Editing a minibinder against a response regulator receiver domain

The target is a response regulator receiver domain-containing protein from Pseudomonadota.

Target sequence: MIGKMATKKILIVDDNEEVRNLIFLSLNMMSYDLYQAGDSDQATSQFEKQLPDLVVLDIMLPGDKSGLDLCAEFKKNGKHNCKIILLSAMSQPADISKGYDAGADAYITKPFSPMALIREIHKLAR

Starting binder sequence: SEEKKEKIERLMRRIERLLRILAKMGEPVKKDYNSYALFFKQLKKDVKEAKNDKDKEELIELFEKFEKRIKRFIERYRRSQ

Predicted structure:
């Protein structure tokens, strides 16, 4: 296994299949291990199972927990140094500030640029 | 810079042709077509916002990988028919 360095693991959390596929297509052309979740329960399960190095996390998720709630939980309860990028249609300064207060390492507004997402992931997953 | 811009335009035309092929395949690949078309739409916005040669080089790489992905999808689908 010396010849293969540990591939960075990225968890993609978004309930919208088209957005999840857009994120997946942006990243699948890079050398990452990609995992997906469509709701907060799946996201928690995959976070615990896969121990991802980075999470791309939609704020607006169905169910009892928002992406902000998950962000805080993953940062507090993660045993590994996980980076979190929040995705949101909300672009007001107060919305962005709430994202960083929850522990996010980056905040990207929707619709997002594939190049901007790739650049941010490359920067954070080093 | 003009050379890179022209290369991007050629790649975009090739990808457009591949997307038309997918569109003609119809319902069995409709979800794949929609995903590729949306990704292409977002990449076209990145082309409009490209400011320098570094941006263009990254776009060329991304378009080349995307073209290869679509080509492989079409080949696999045809082989499975």

Every structure and binding effect here is computed by a structure prediction model, so each is a plausible guess rather than a measurement.

Trial 1 makes the edit D46M. In helix 2 of the binder, D46 hydrogen bonds to the target's S113 and the backbone of M115, and also rests against M115. What happens when it becomes methionine?

Prediction: The variant is predicted to bind far worse, and the starting design remains the parent sequence. No reliable binding pose emerges, probably because methionine cannot replace the aspartate's hydrogen bonds.

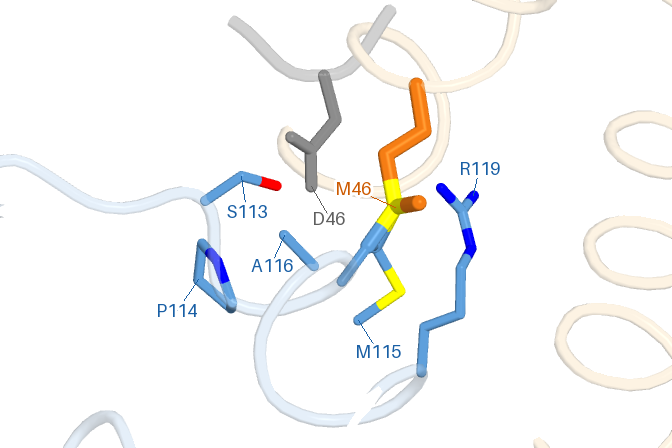
D46M, with the old side chain gray, the new one orange, and target residues including S113, P114 and M115 blue. Each close-up shows one of several predicted models, with close polar atoms joined by dashes; the text follows the consensus of the predictions, so the two can differ.

Trial 2 is F39V+D55Y. The binder's F39, in helix 2, touches target residues L22, L25, S26, M29 and P114. Its D55, in helix 3, touches target M115 and forms a salt bridge with R119. How does the pair fare?

Prediction: Predicted affinity decreases sharply, so neither edit is kept. V39 reaches only target L22 and L25, while Y55 retains M115 but loses the salt bridge. Either loss could be responsible.

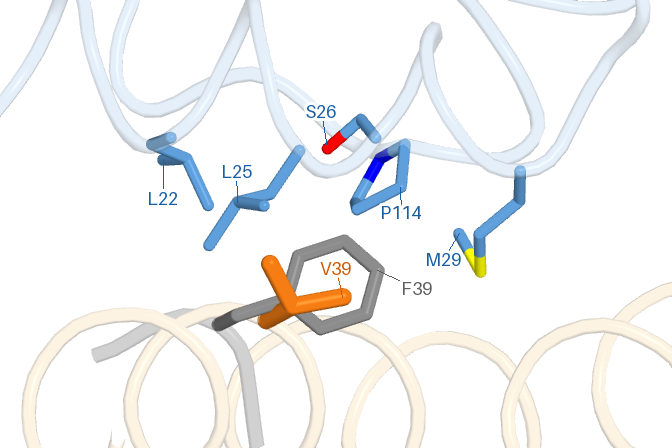
F39V beside target L22, L25, S26, M29 and P114.

Trial 3 is D46W+D55W. Can tryptophans stand in for the two binder aspartates that hold the target's S113, M115 and R119?

Prediction: Predicted binding is greatly reduced, and the parent sequence stays. The binder cannot be placed with confidence. Lost polar bonds and added bulk are both plausible causes.

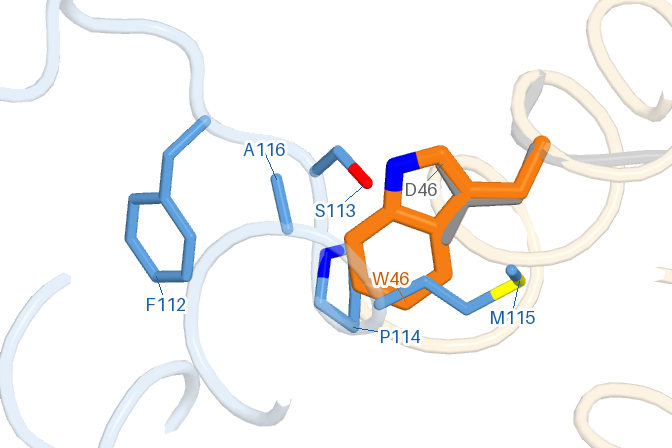
D46W laid onto the parent sequence's pose, near target F112, S113, P114 and M115.

Trial 4 tries F39I alone. Phenylalanine here stretches from the target's L22 and L25 across to S26, M29 and P114. What does isoleucine do?

Prediction: This design is predicted to bind worse and is set aside. Like valine, isoleucine keeps only target L22 and L25, and the binder's Y36 and R69 also slip off L25. A side chain that branches next to the backbone may be the wrong shape to span this patch.

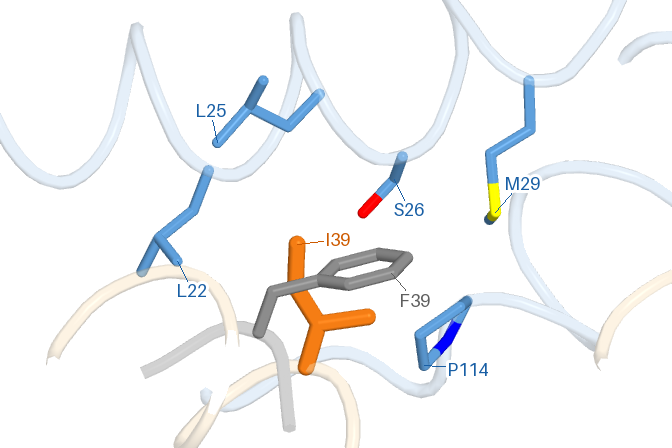
F39I among target L22, L25, S26, M29 and P114.

Trial 5 is K45E. The binder's K45, in helix 2, only grazes target P111. Does reversing its charge matter?

Prediction: Predicted binding is essentially unchanged, and K45 stays. The glutamate makes no lasting contact with the target, which suggests that this position contributes little.

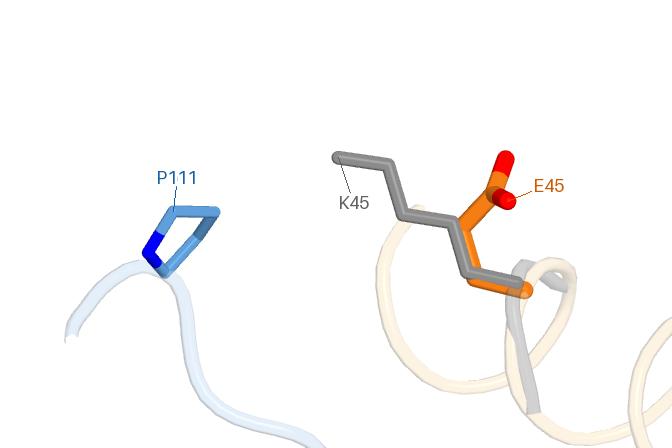
K45E with target P111.

Trial 6 is D46I+F66Y. The binder's D46 hydrogen bonds to target S113 and M115, while F66, in helix 3, just brushes target M29. What comes of changing both?

Prediction: Predicted affinity decreases steeply, and both edits are dropped. There is no dependable pose to inspect. Losing D46 could be enough, as in trial 1, but the effect of F66Y is unknown.

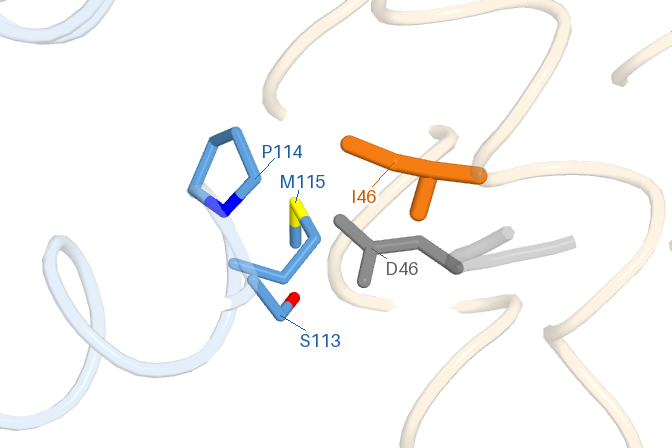
D46I next to target S113, P114 and M115.

Trial 7 is S35H. In the binder's helix 2, S35 hydrogen bonds to target N21. How does a larger polar residue compare?

Prediction: The variant is predicted to bind about as well, and the parent sequence stands. Histidine preserves the hydrogen bond and also leans on N21, apparently to little benefit.

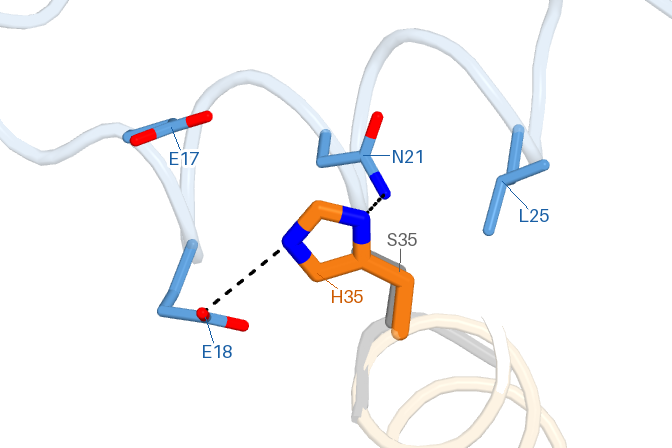
S35H with target E17, E18, N21 and L25.

Trial 8 is S35L. What if the same serine, hydrogen bonded to target N21, gives way to a nonpolar residue?

Prediction: Predicted binding is improved, and S35L joins the parent sequence. Leucine gives up the hydrogen bond but lies against target N21, L22 and L25. Covering those two leucines is probably worth more than a polar bond for which water competes.

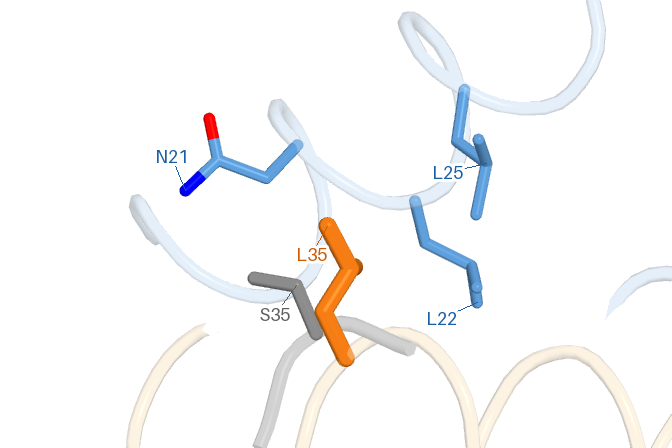
S35L with target N21, L22 and L25.

Trial 9 is F39I+D46I+L59I. The binder's F39 spans the target patch between L22 and P114, D46 bonds to target S113 and M115, and L59, in helix 3, touches M115. How do three isoleucines fare?

Prediction: They are predicted to bind far worse, and none is kept. No trustworthy pose results. Earlier trials cast suspicion on F39I and the loss of D46, while L59I cannot be judged separately.

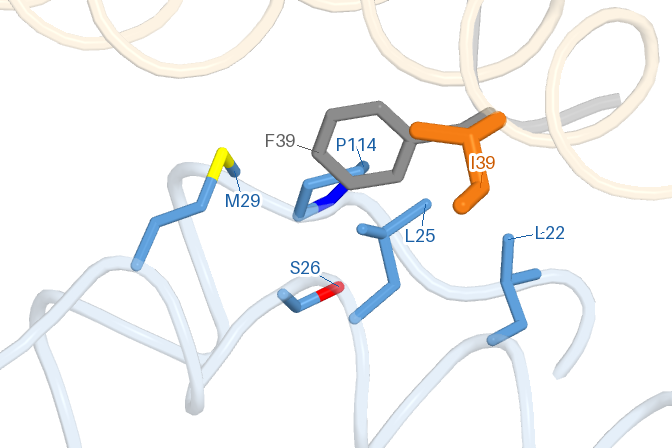
F39I laid onto the parent sequence's pose, near target L22, L25, M29 and P114.

Trial 10 is F39L+E58D. The binder's F39 still covers target L22, L25, S26, M29 and P114, and E58, in helix 3, forms a salt bridge with target R119. What happens when both shrink?

Prediction: Predicted affinity increases, and both edits carry forward. L39 retains all those contacts except S26. D58 keeps the salt bridge and adds target M115, while the binder's K65 and F66 settle against target M30 and M29, respectively. Leucine branches farther out than isoleucine, which may explain its reach, but the gain cannot be assigned to either edit.

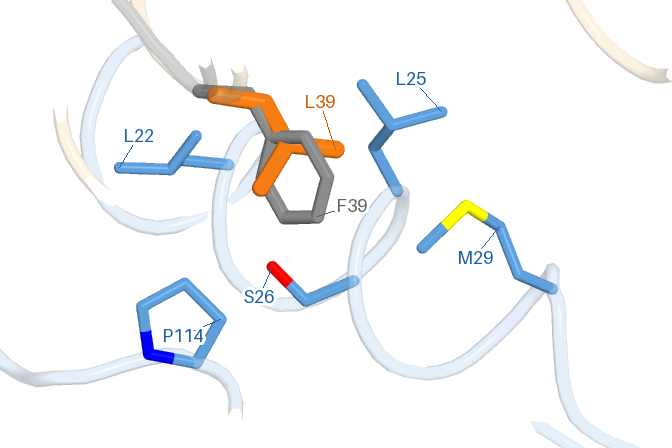
F39L beside target L22, L25, S26, M29 and P114.

Trial 11 is Y36F+Q42L+K54E. In the binder's helix 2, Y36 touches target L25 and Q42 touches target P114. In helix 3, K54 skims target R119. What is the combined effect?

Prediction: The design is predicted to bind better and becomes the parent sequence. L42 contacts target L22, F112 and P114, and L39 picks up target S26. F36 stays on L25, and E54 remains at the fringe of R119. Broader hydrophobic packing at position 42 is a likely contributor, though no variant isolates it.

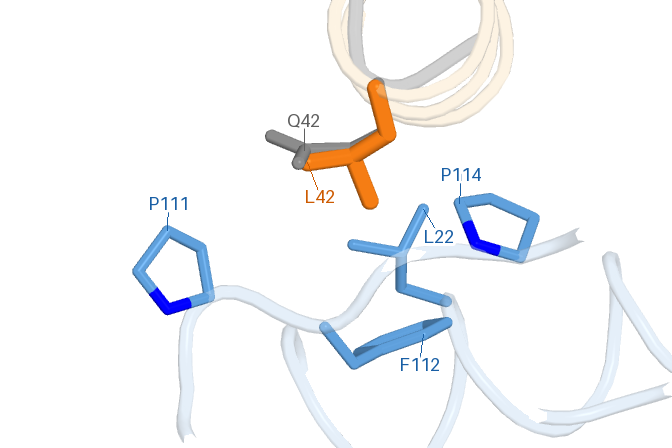
Q42L with target L22, P111, F112 and P114.

Trial 12 is L35M+D46V+L62I. The binder's L35 covers target N21, L22 and L25, D46 bonds to S113 and M115, and L62, in helix 3, meets target M115 and I118. How does this set perform?

Prediction: Predicted binding is severely reduced, so the parent sequence is retained. As with every earlier replacement of D46, no convincing pose appears. That points to its missing hydrogen bonds without clearing the other edits.

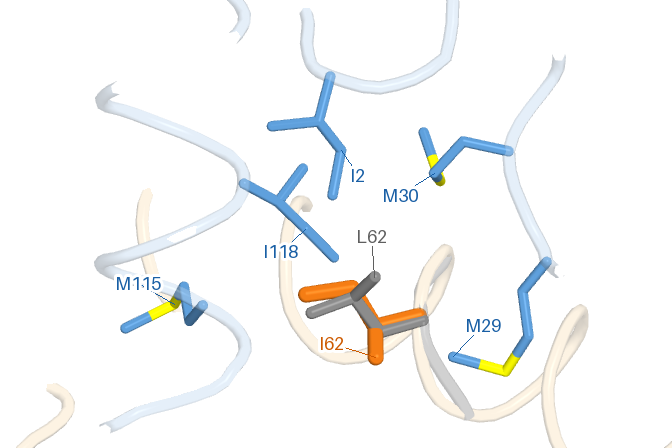
L62I laid onto the parent sequence's pose, near target M29, M30, M115 and I118.

Trial 13 is F36Y+E54Q+D55F. The binder's F36 rests on target L25, E54 hardly reaches target R119, and D55 pairs with that arginine while touching M115. What follows from restoring the tyrosine and removing two negative charges?

Prediction: Predicted affinity decreases, and the edits are discarded. Y36 and Q54 behave like their predecessors. F55 touches target M115 and R119 without a salt bridge, while binder L39 loses S26 and M29 and binder L42 loses F112. Both the missing charge pair and the looser packing may count.

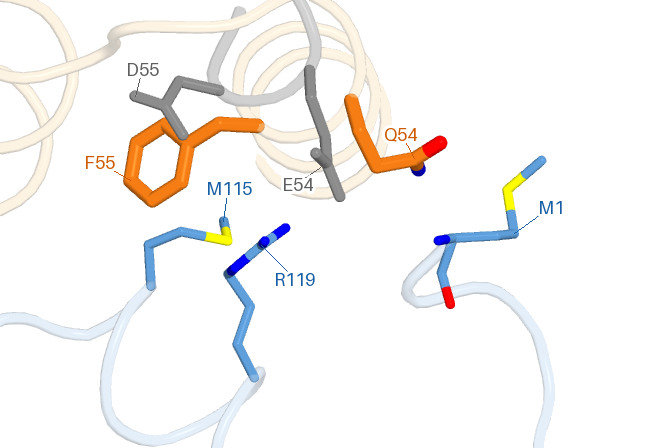
D55F+E54Q with target M1, M115 and R119.

Trial 14 is E3A. The binder's E3 sits in helix 1 and has no consistent contact with the target. Does alanine make a difference?

Prediction: Predicted affinity is about the same, and E3 stays. Alanine makes no steady contact either, as expected away from the interface.

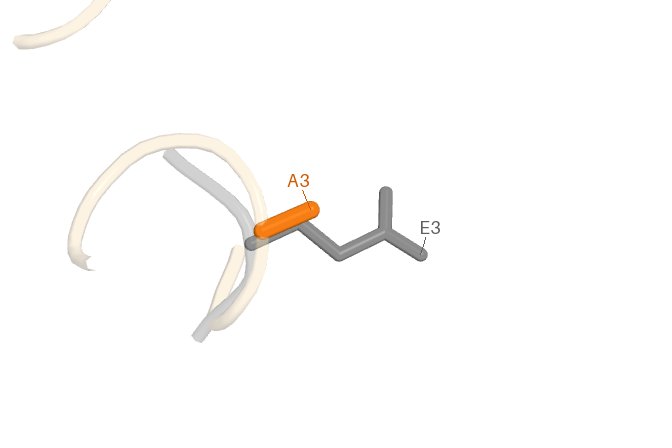
E3A, with no target residue close enough to draw.

Trial 15 is L39V+K65Y+F66A. The binder's L39 now touches target L25, S26, M29 and P114. In helix 3, K65 lies along target M29 and M30, and F66 meets M29. What does reshaping this cluster do?

Prediction: The variant is predicted to bind much worse and is not adopted. Y65 keeps both methionines, but V39 holds only target L25 and A66 scarcely reaches M29. New contacts, including binder D58 with target M1 and I2, apparently cannot offset the thinner cover over M29 and P114.

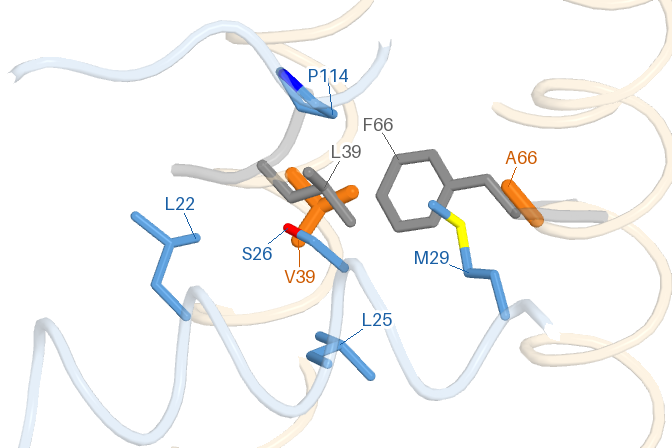
L39V+F66A with target L22, L25, S26, M29 and P114.

Trial 16 is L38A+E54M. The binder's L38, in helix 2, touches target E18 and L22, while E54 is in marginal contact with target R119. How do alanine and methionine compare?

Prediction: Predicted binding is roughly unchanged, and the parent sequence stands. A38 keeps target L22 but loses E18, and M54 only grazes R119. Both positions seem peripheral.

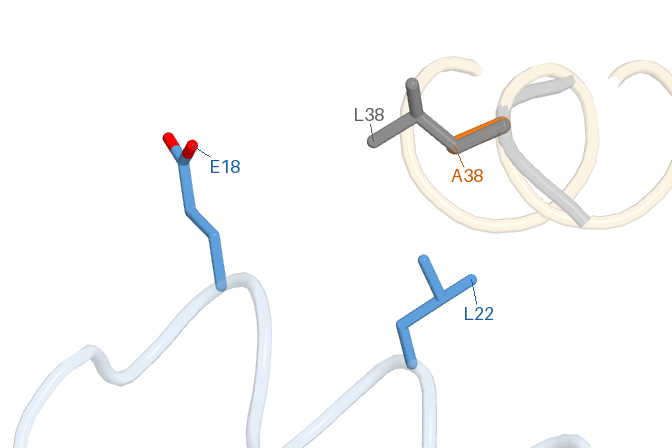
L38A with target E18 and L22.

The best design overall carries S35L+Y36F+F39L+Q42L+K54E+E58D. It has a confidently modelled interface and is predicted to bind far better than the starting design.

Final binder sequence: SEEKKEKIERLMRRIERLLRILAKMGEPVKKDYNLFALLFKLLKKDVKEAKNDEDKEDLIELFEKFEKRIKRFIERYRRSQ

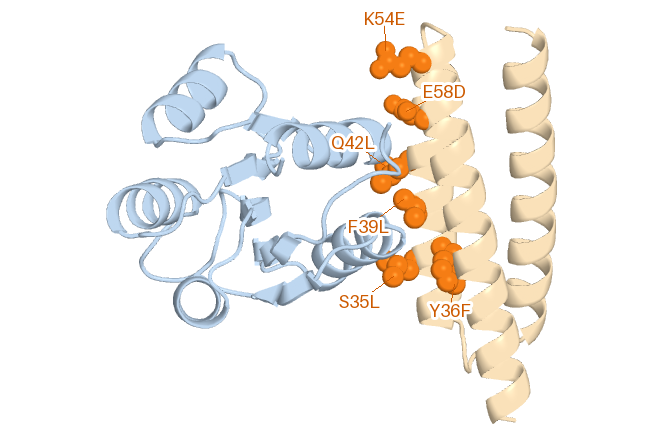
The final complex, with the target pale blue, the binder pale orange and side chains that differ from the start as orange spheres.

The predictions favor a binder that covers the target's hydrophobic patch of L22, L25, M29, F112 and P114. Leucines at binder positions 35, 39 and 42 do much of this, supported by F36, L43, K65 and F66, while the binder's L59 and L62 cover target M115 and I118. They also favor acidic anchors beside that patch: binder D46 to hydrogen bond with target S113 and the M115 backbone, and binder D55 and D58 to pair with target R119.

The clearest thing to avoid is a hydrophobic replacement for D46, since every design with one lacks a reliable pose. The predictions also argue against valine or isoleucine at position 39 and, on the evidence of combined edits only, aromatic residues at 55. Binder positions 3, 38, 45 and 54 appear more forgiving.